# Shaping a nanobody against Tim21

A proline sits in a loop near the C-terminus of rosid Tim21, beside a sheet that is hydrophobic at one end and rich in charged residues at the other. This protein, a subunit of the mitochondrial inner membrane import translocase, is the target, and the binder is a nanobody. All structures and verdicts on binding here come from computation, not experiment.

Target sequence, possibly a single domain: MFVAGYKIFNKALKRVQDDAQVRMRVGYPITGYGQESRNRAARQRIPNRIWHDEEGVEHVEVNFYIRGPHGAGKVFAEMFNDQADKQWKYTYLIVQIQAPSQAQLILESYLPSYNAAN

Starting nanobody: EVQLVESGGGLVRAGGSLRLSCAASLRASDFNGSIMGWFRQDPGKEREFVAAILVRFGVTSYPDSVKGRFTISKDNARNAVYLQMNNLKPEDTAVYYCAVDPYEERRPRGYNYWGQGTQVTVSS

Folding the sequences together gives this model.
Amino acid sequence: MFVAGYKIFNKALKRVQDDAQVRMRVGYPITGYGQESRNRAARQRIPNRIWHDEEGVEHVEVNFYIRGPHGAGKVFAEMFNDQADKQWKYTYLIVQIQAPSQAQLILESYLPSYNAAN
Amino acid sequence: EVQLVESGGGLVRAGGSLRLSCAASLRASDFNGSIMGWFRQDPGKEREFVAAILVRFGVTSYPDSVKGRFTISKDNARNAVYLQMNNLKPEDTAVYYCAVDPYEERRPRGYNYWGQGTQVTVSS
Repeated sequence: MFVAGYKIFNKALKRVQDDAQVRMRVGYPITGYGQESRNRAARQRIPNRIWHDEEGVEHVEVNFYIRGPHGAGKVFAEMFNDQADKQWKYTYLIVQIQAPSQAQLILESYLPSYNAAN
Repeated sequence: EVQLVESGGGLVRAGGSLRLSCAASLRASDFNGSIMGWFRQDPGKEREFVAAILVRFGVTSYPDSVKGRFTISKDNARNAVYLQMNNLKPEDTAVYYCAVDPYEERRPRGYNYWGQGTQVTVSS
């Protein structure tokens, strides 16, 4: 039904739209789109990568642009569907502000501190 | 099979510095998308997290015990990460291990590959 890439895009966009530091840099409201194109349908295609690891865990990476009244940026997100609770969790959510001035904002970062057995 | 090779351990006086290196046998794109980490372990204890870096974006994480003293960094040209350890204390004495969570989608997320370890000894 839902493409996993679109689901994760919506989660990441909502989190970005609600972030005070992003709002301070680019203004509000904030719109998200997949590509720079005159074609409306192409703008709505969100670049994404979907895979299942050897444990069967689904991973989704999305990249997209944002624009607000005062600026713009690019968003990079990766999430996985945690088998323990079947909830989507961030590995990272990064916003690179491109205008009015360059900055990198780390909205979510859950770098693993665990030892996975193989 | 991913291989990690640590170097740079040794004996140093308290207050001194060491720099550890870890080279990874990964394709450049796999390294760039990876999370690399440093852990340490005393005999008879569990491994303790020391530092991590999300290589692509340079995002780092440290526990309070080393924050401000240790710095993880990367060198994409060499597929390597470094741990700069300053103001070393006797309690930093341990075997230090490099670990990687590679970008390749055929693995569970987590540090699945570990180096052999390098001994760091801090004397009073």

Numbering is sequential along each chain, with no antibody scheme. At the start, the binder's CDR2 covers target F76, Y92, I94, I106 and L111, while CDR3 reaches target R49, E61 and the loop proline, P112. Each step is compared with the parent, the best design so far.

## Step 1: Y111Q

Y111Q, in CDR3, is predicted to impair binding severely. The parent's tyrosine lies against target P112 and hydrogen-bonds to its backbone, whereas the variant has no reliable pose. Glutamine can donate a hydrogen bond, but probably lacks the reach and flat surface needed here.

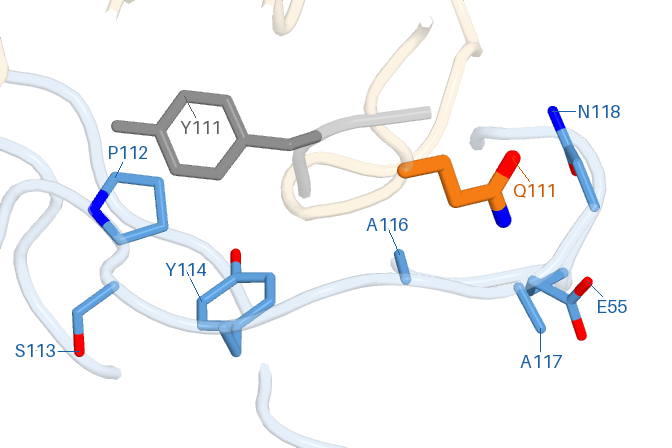
Y111Q overlaid on the parent's pose near target P112, S113 and Y114, with the old side chain gray, the new one orange and target residues blue. In every panel, a dashed line is a polar contact in that particular model; a bond that most other predictions lack is treated as absent in the text.

## Step 2: V59L

V59L, in CDR2, is inferior by the score. Valine touches target I106, and leucine adds I94 and Q104. The binder shifts, however, gaining CDR3 contacts with target R49 and D53 while its I35, F49 and L54 lose contacts along the target's L111–S113 loop. The extra bulk seems to cost more than it earns.

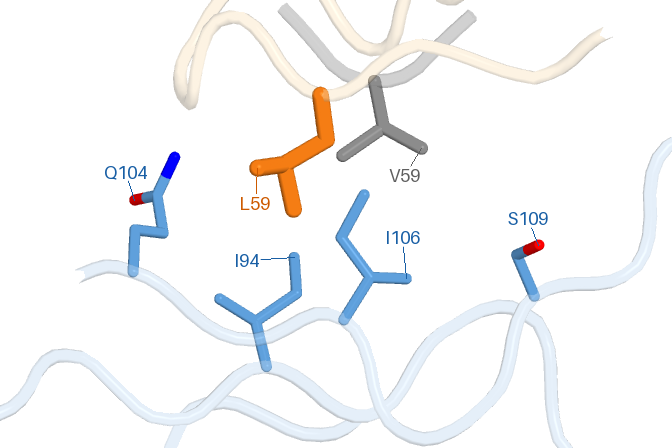
V59L beside target I94, Q104 and I106.

## Step 3: I35P

I35P, in CDR1, brings a large predicted loss. Isoleucine rests on target L111 and P112; with proline, the binder cannot be placed with confidence. Proline offers less hydrophobic reach and may also distort the backbone.

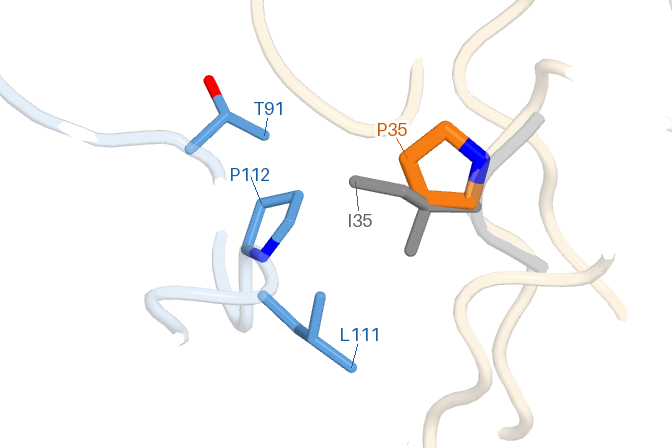
I35P overlaid on the parent's pose near target L111 and P112.

## Step 4: F57L and R106Y

F57L in CDR2, with R106Y in CDR3, is predicted to weaken binding greatly. Binder F57 nestles among target F76, Y92 and I94, its backbone hydrogen-bonded to Q104, while binder R106 only grazes target D53. No dependable pose emerges. Losing the ring is a plausible cause, but the two mutations cannot be separated.

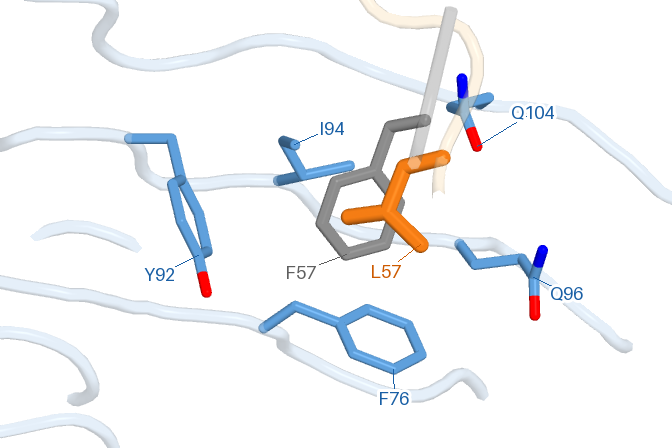
F57L among target F76, Y92, I94 and Q104.

## Step 5: A52P and N112Q

A52P in CDR2, with N112Q in CDR3, is far inferior by the score. Binder residue 52 still touches target L111, and binder residue 112 has no lasting contact either way. Yet the pose moves, and binder I35 and Y111 release target P112, which meets binder F49 instead. Strain from proline is possible, though neither mutation is tested alone.

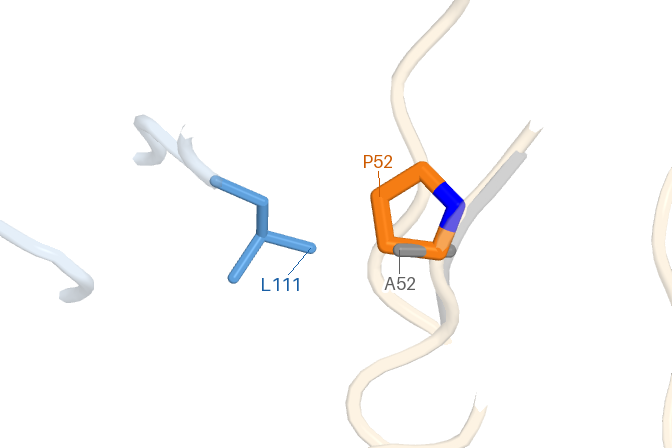
A52P beside target L111, with the parent overlaid on the new pose.

## Step 6: E104D and R109Y

Pairing E104D and R109Y in CDR3 gives a large predicted loss. Binder E104 has no stable partner, and R109 merely brushes target D53 and Y114, yet the variant has no trustworthy pose. The contacts do not explain this.

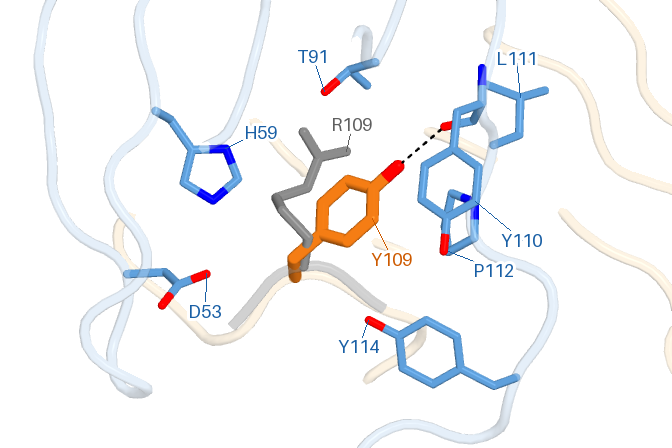
R109Y near target D53, H59 and Y114.

## Step 7: E105R

E105R, in CDR3, is predicted to improve binding. The glutamate hovers by target W51, D53 and E54, an acid facing two acids. Arginine forms a salt bridge with E54, presumably turning repulsion into attraction. This design becomes the parent.

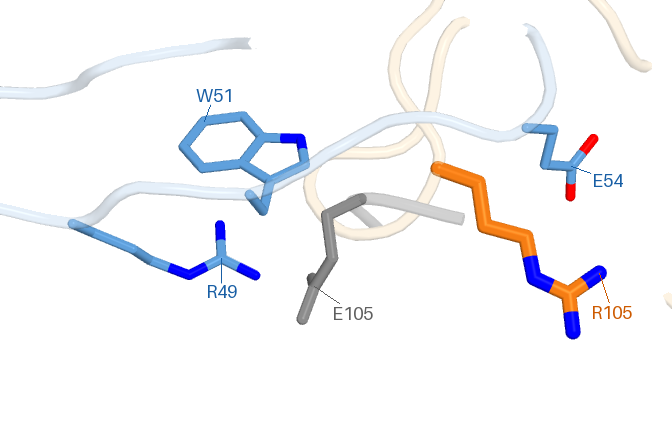
E105R near target R49, W51 and E54.

## Step 8: Y103S

Y103S, in CDR3, is predicted to impair binding sharply. Tyrosine lies against target E61 and hydrogen-bonds to it. Serine keeps a hydroxyl but is apparently too short to use it. The binder shifts, loses contacts with target S113 and brings its R105 close to the like-charged target R49.

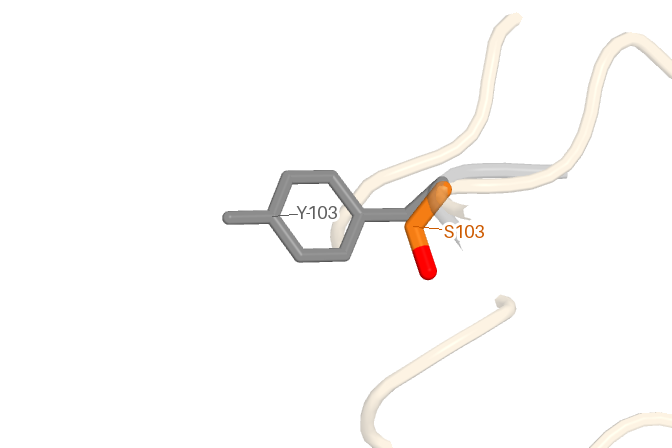
Y103S, with the parent overlaid on the new pose.

## Step 9: R56Q and P108A

R56Q in CDR2, with P108A in CDR3, is superior by the score. Glutamine gives up most of arginine's contact with target F76. Alanine loses proline's contact with target H59, keeps F80 and gains a backbone hydrogen bond to D53. The freed backbone NH is an appealing explanation, although this step cannot apportion credit. Both mutations are carried forward.

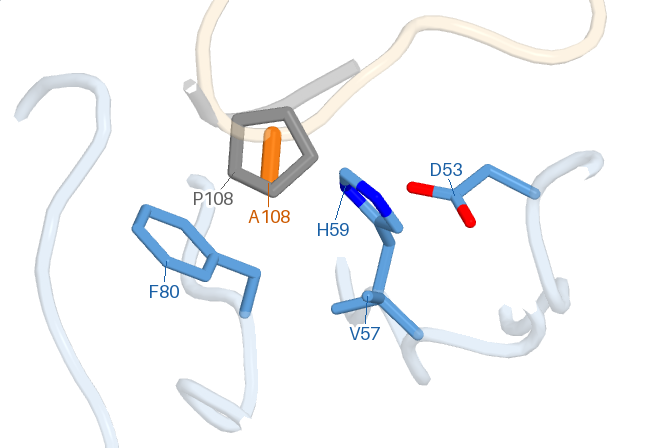
P108A among target D53, V57, H59 and F80.

## Step 10: E104D

On its own, E104D produces a large predicted loss. In this parent, binder E104 forms a salt bridge with target R49, which the shorter aspartate fails to make. The pose changes, breaking the bridges from binder R106 to target E78 and binder R107 to target E55, although binder R109 takes over E78. One methylene may affect how all of CDR3 sits.

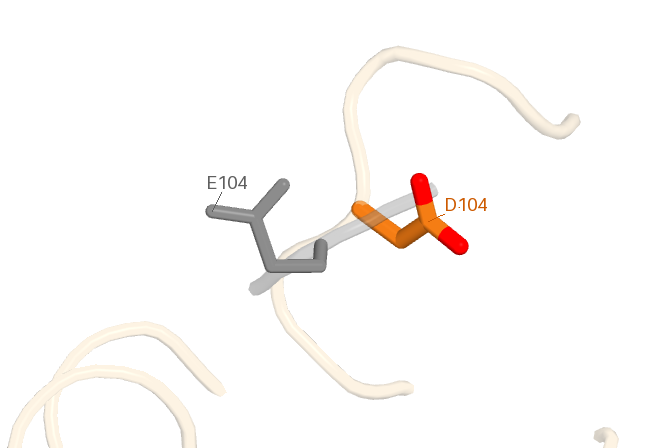
E104D, with the parent overlaid on the new pose.

## Step 11: T60F and Y111F

T60F in CDR2, with Y111F, is predicted to weaken binding. Binder residue 60 stays at the fringe of target L111. Phenylalanine at binder 111 loses both the hydrogen bond and the packing with target P112, and binder I35 and F39 also lose their hold on that loop. The hydroxyl may position the ring, but T60F could contribute.

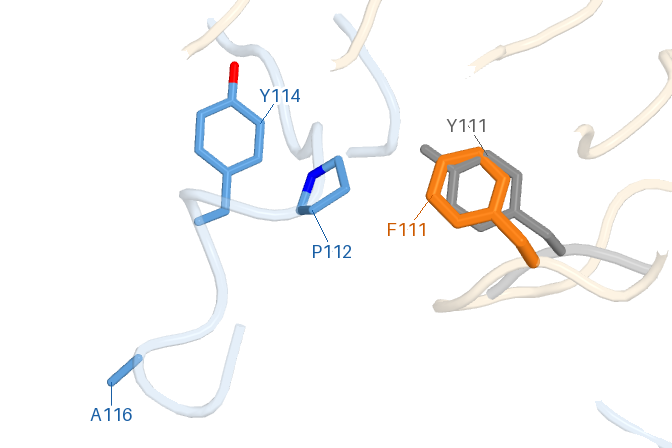
Y111F near target P112, Y114 and A116.

## Step 12: R109N and Y111M

The CDR3 pair R109N and Y111M is inferior by the score. Asparagine gains a hydrogen bond to target E55, where arginine only skimmed target A116. Methionine trades target P112 for Y114, and other binder contacts with target L111, S113 and N115 disappear. The new bond apparently cannot offset a looser grip on the loop.

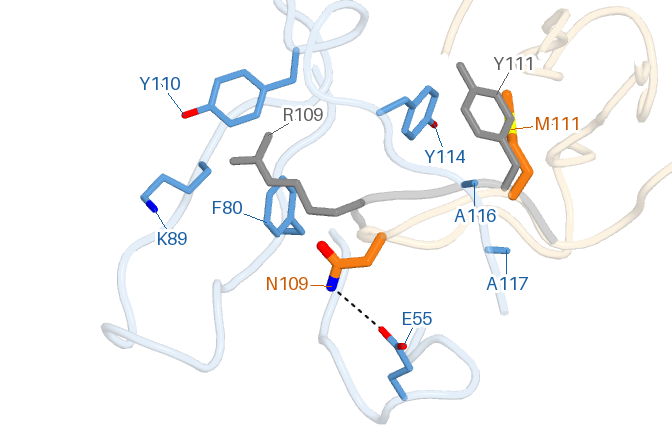
R109N and Y111M near target E55, K89 and Y114.

## Step 13: R107Y and Y111W

R107Y with Y111W, both in CDR3, is a predicted loss. Binder residue 107 exchanges its salt bridge to target E55 and hydrogen bond to N118 for packing on D53 and E54 and a hydrogen bond to E54. Tryptophan still covers target P112 but makes no bond to its backbone, and binder I35 and F39 lose loop contacts. Either mutation could be responsible.

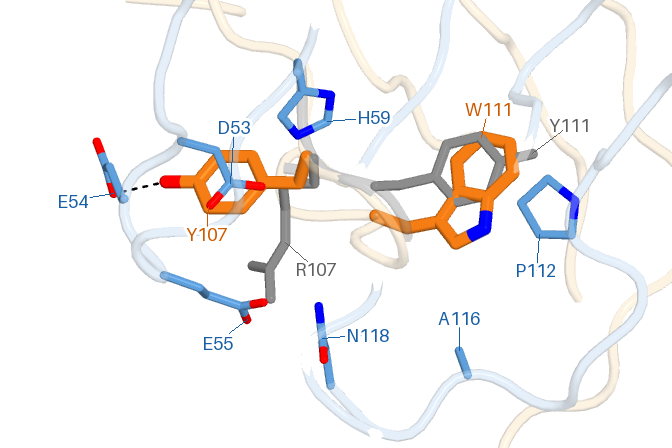
R107Y and Y111W near target D53, E54, E55 and P112.

## Step 14: A108P

Restoring proline with A108P is predicted to weaken binding greatly. Packing on target F80 survives and binder Y103 gains a hydrogen bond to target R49, but the backbone bond to target D53 vanishes. Proline has no NH to donate, which supports the idea that alanine matters in step 9.

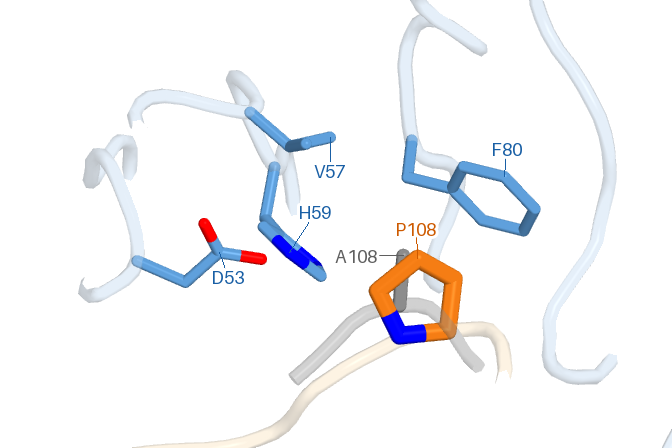
A108P among target D53, V57, H59 and F80.

## Step 15: V59L

On the current parent, V59L is predicted to impair binding. Leucine keeps target I106 and adds S109 and L111, while binder W114 loses target N115. As in step 2, the larger side chain touches more locally but may unsettle contacts elsewhere.

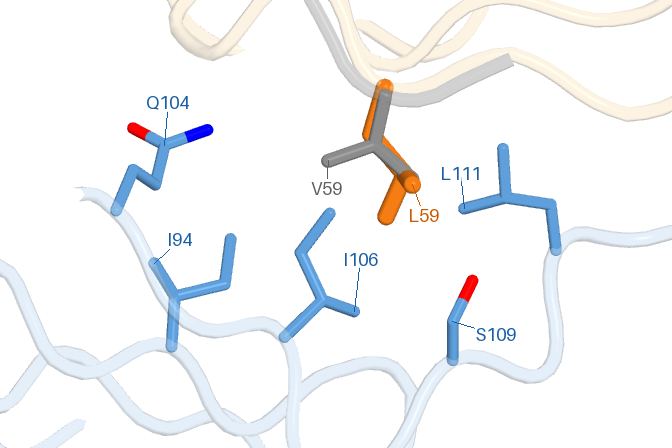
V59L beside target I106, S109 and L111.

## Step 16: Y111V

Y111V alone is inferior by the score. Valine abandons target P112 for Y114, which binder I35 and F49 now also touch. Binder I35, F39 and A52 lose target P112, S113 and L111, respectively. Tyrosine seems to keep this loop in register.

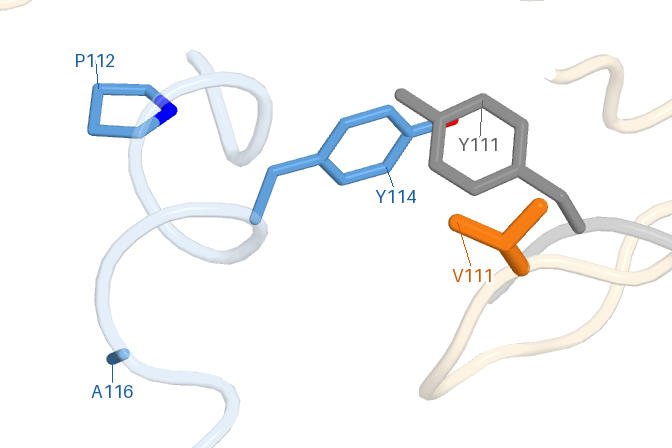
Y111V near target P112, Y114 and A116.

## Step 17: P102T

P102T, in CDR3, is predicted to strengthen binding. Neither residue makes a lasting contact, but nearby binder E104 swaps its salt bridge with target R49 for a backbone hydrogen bond to it. Removing proline may let CDR3 settle against that strand, and the bridge itself appears dispensable. The mutation is kept.

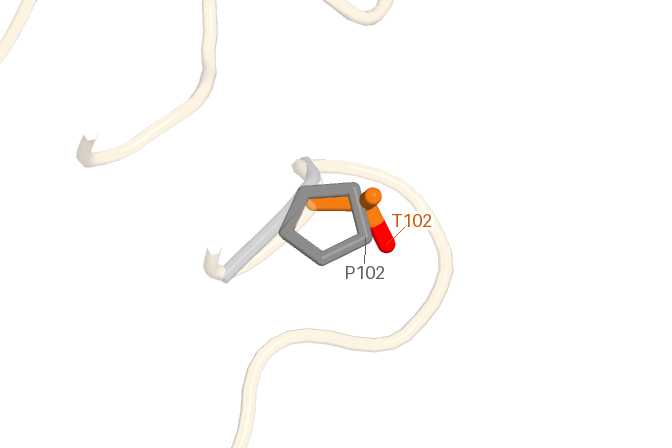
P102T in the binder's CDR3.

## What Tim21 wants from a binder

The best design combines R56Q, P102T, E105R and P108A. It is far superior to the start by the score, and its interface is modelled with confidence.

Final nanobody: EVQLVESGGGLVRAGGSLRLSCAASLRASDFNGSIMGWFRQDPGKEREFVAAILVQFGVTSYPDSVKGRFTISKDNARNAVYLQMNNLKPEDTAVYYCAVDTYERRRARGYNYWGQGTQVTVSS

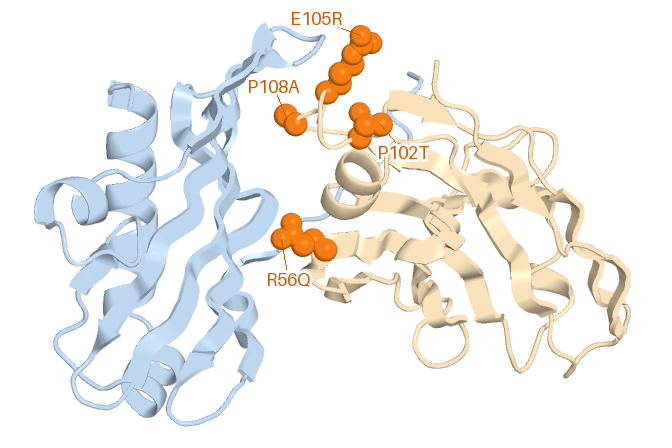
The final complex, with the target pale blue, the binder pale orange and the mutated side chains as orange spheres.

At the target's L111–Y114 loop, the predictions favor tyrosine at binder 111, with a ring for target P112 and a hydroxyl for its backbone. Binder I35, F39, F49, A52 and L54 add hydrophobic support. On the hydrophobic end of the sheet, the favored design keeps aromatic F57 against target F76, Y92 and I94, and compact V59 against target I106.

Along the charged end, the predictions favor a CDR3 backbone free to hydrogen-bond, with binder residues 103 and 104 meeting target R49, 106 meeting W51 and 108 meeting D53. Binder 103 needs a long side chain such as tyrosine to reach target E61, and glutamate does better than aspartate at 104. Arginines suit the acidic surface: binder R106, R107 and R109 pair with target E78, E55 and D82, although R109 also lies near the like-charged target K89. Arginine is preferred to glutamate at binder 105, even though its bridge to target E54 is not among the final contacts.

The predictions argue against proline at binder 35, 102 and 108, leucine at 59, serine at 103 and replacing Y111. New local contacts seldom pay when they come with a weaker hold on the target's P112 loop.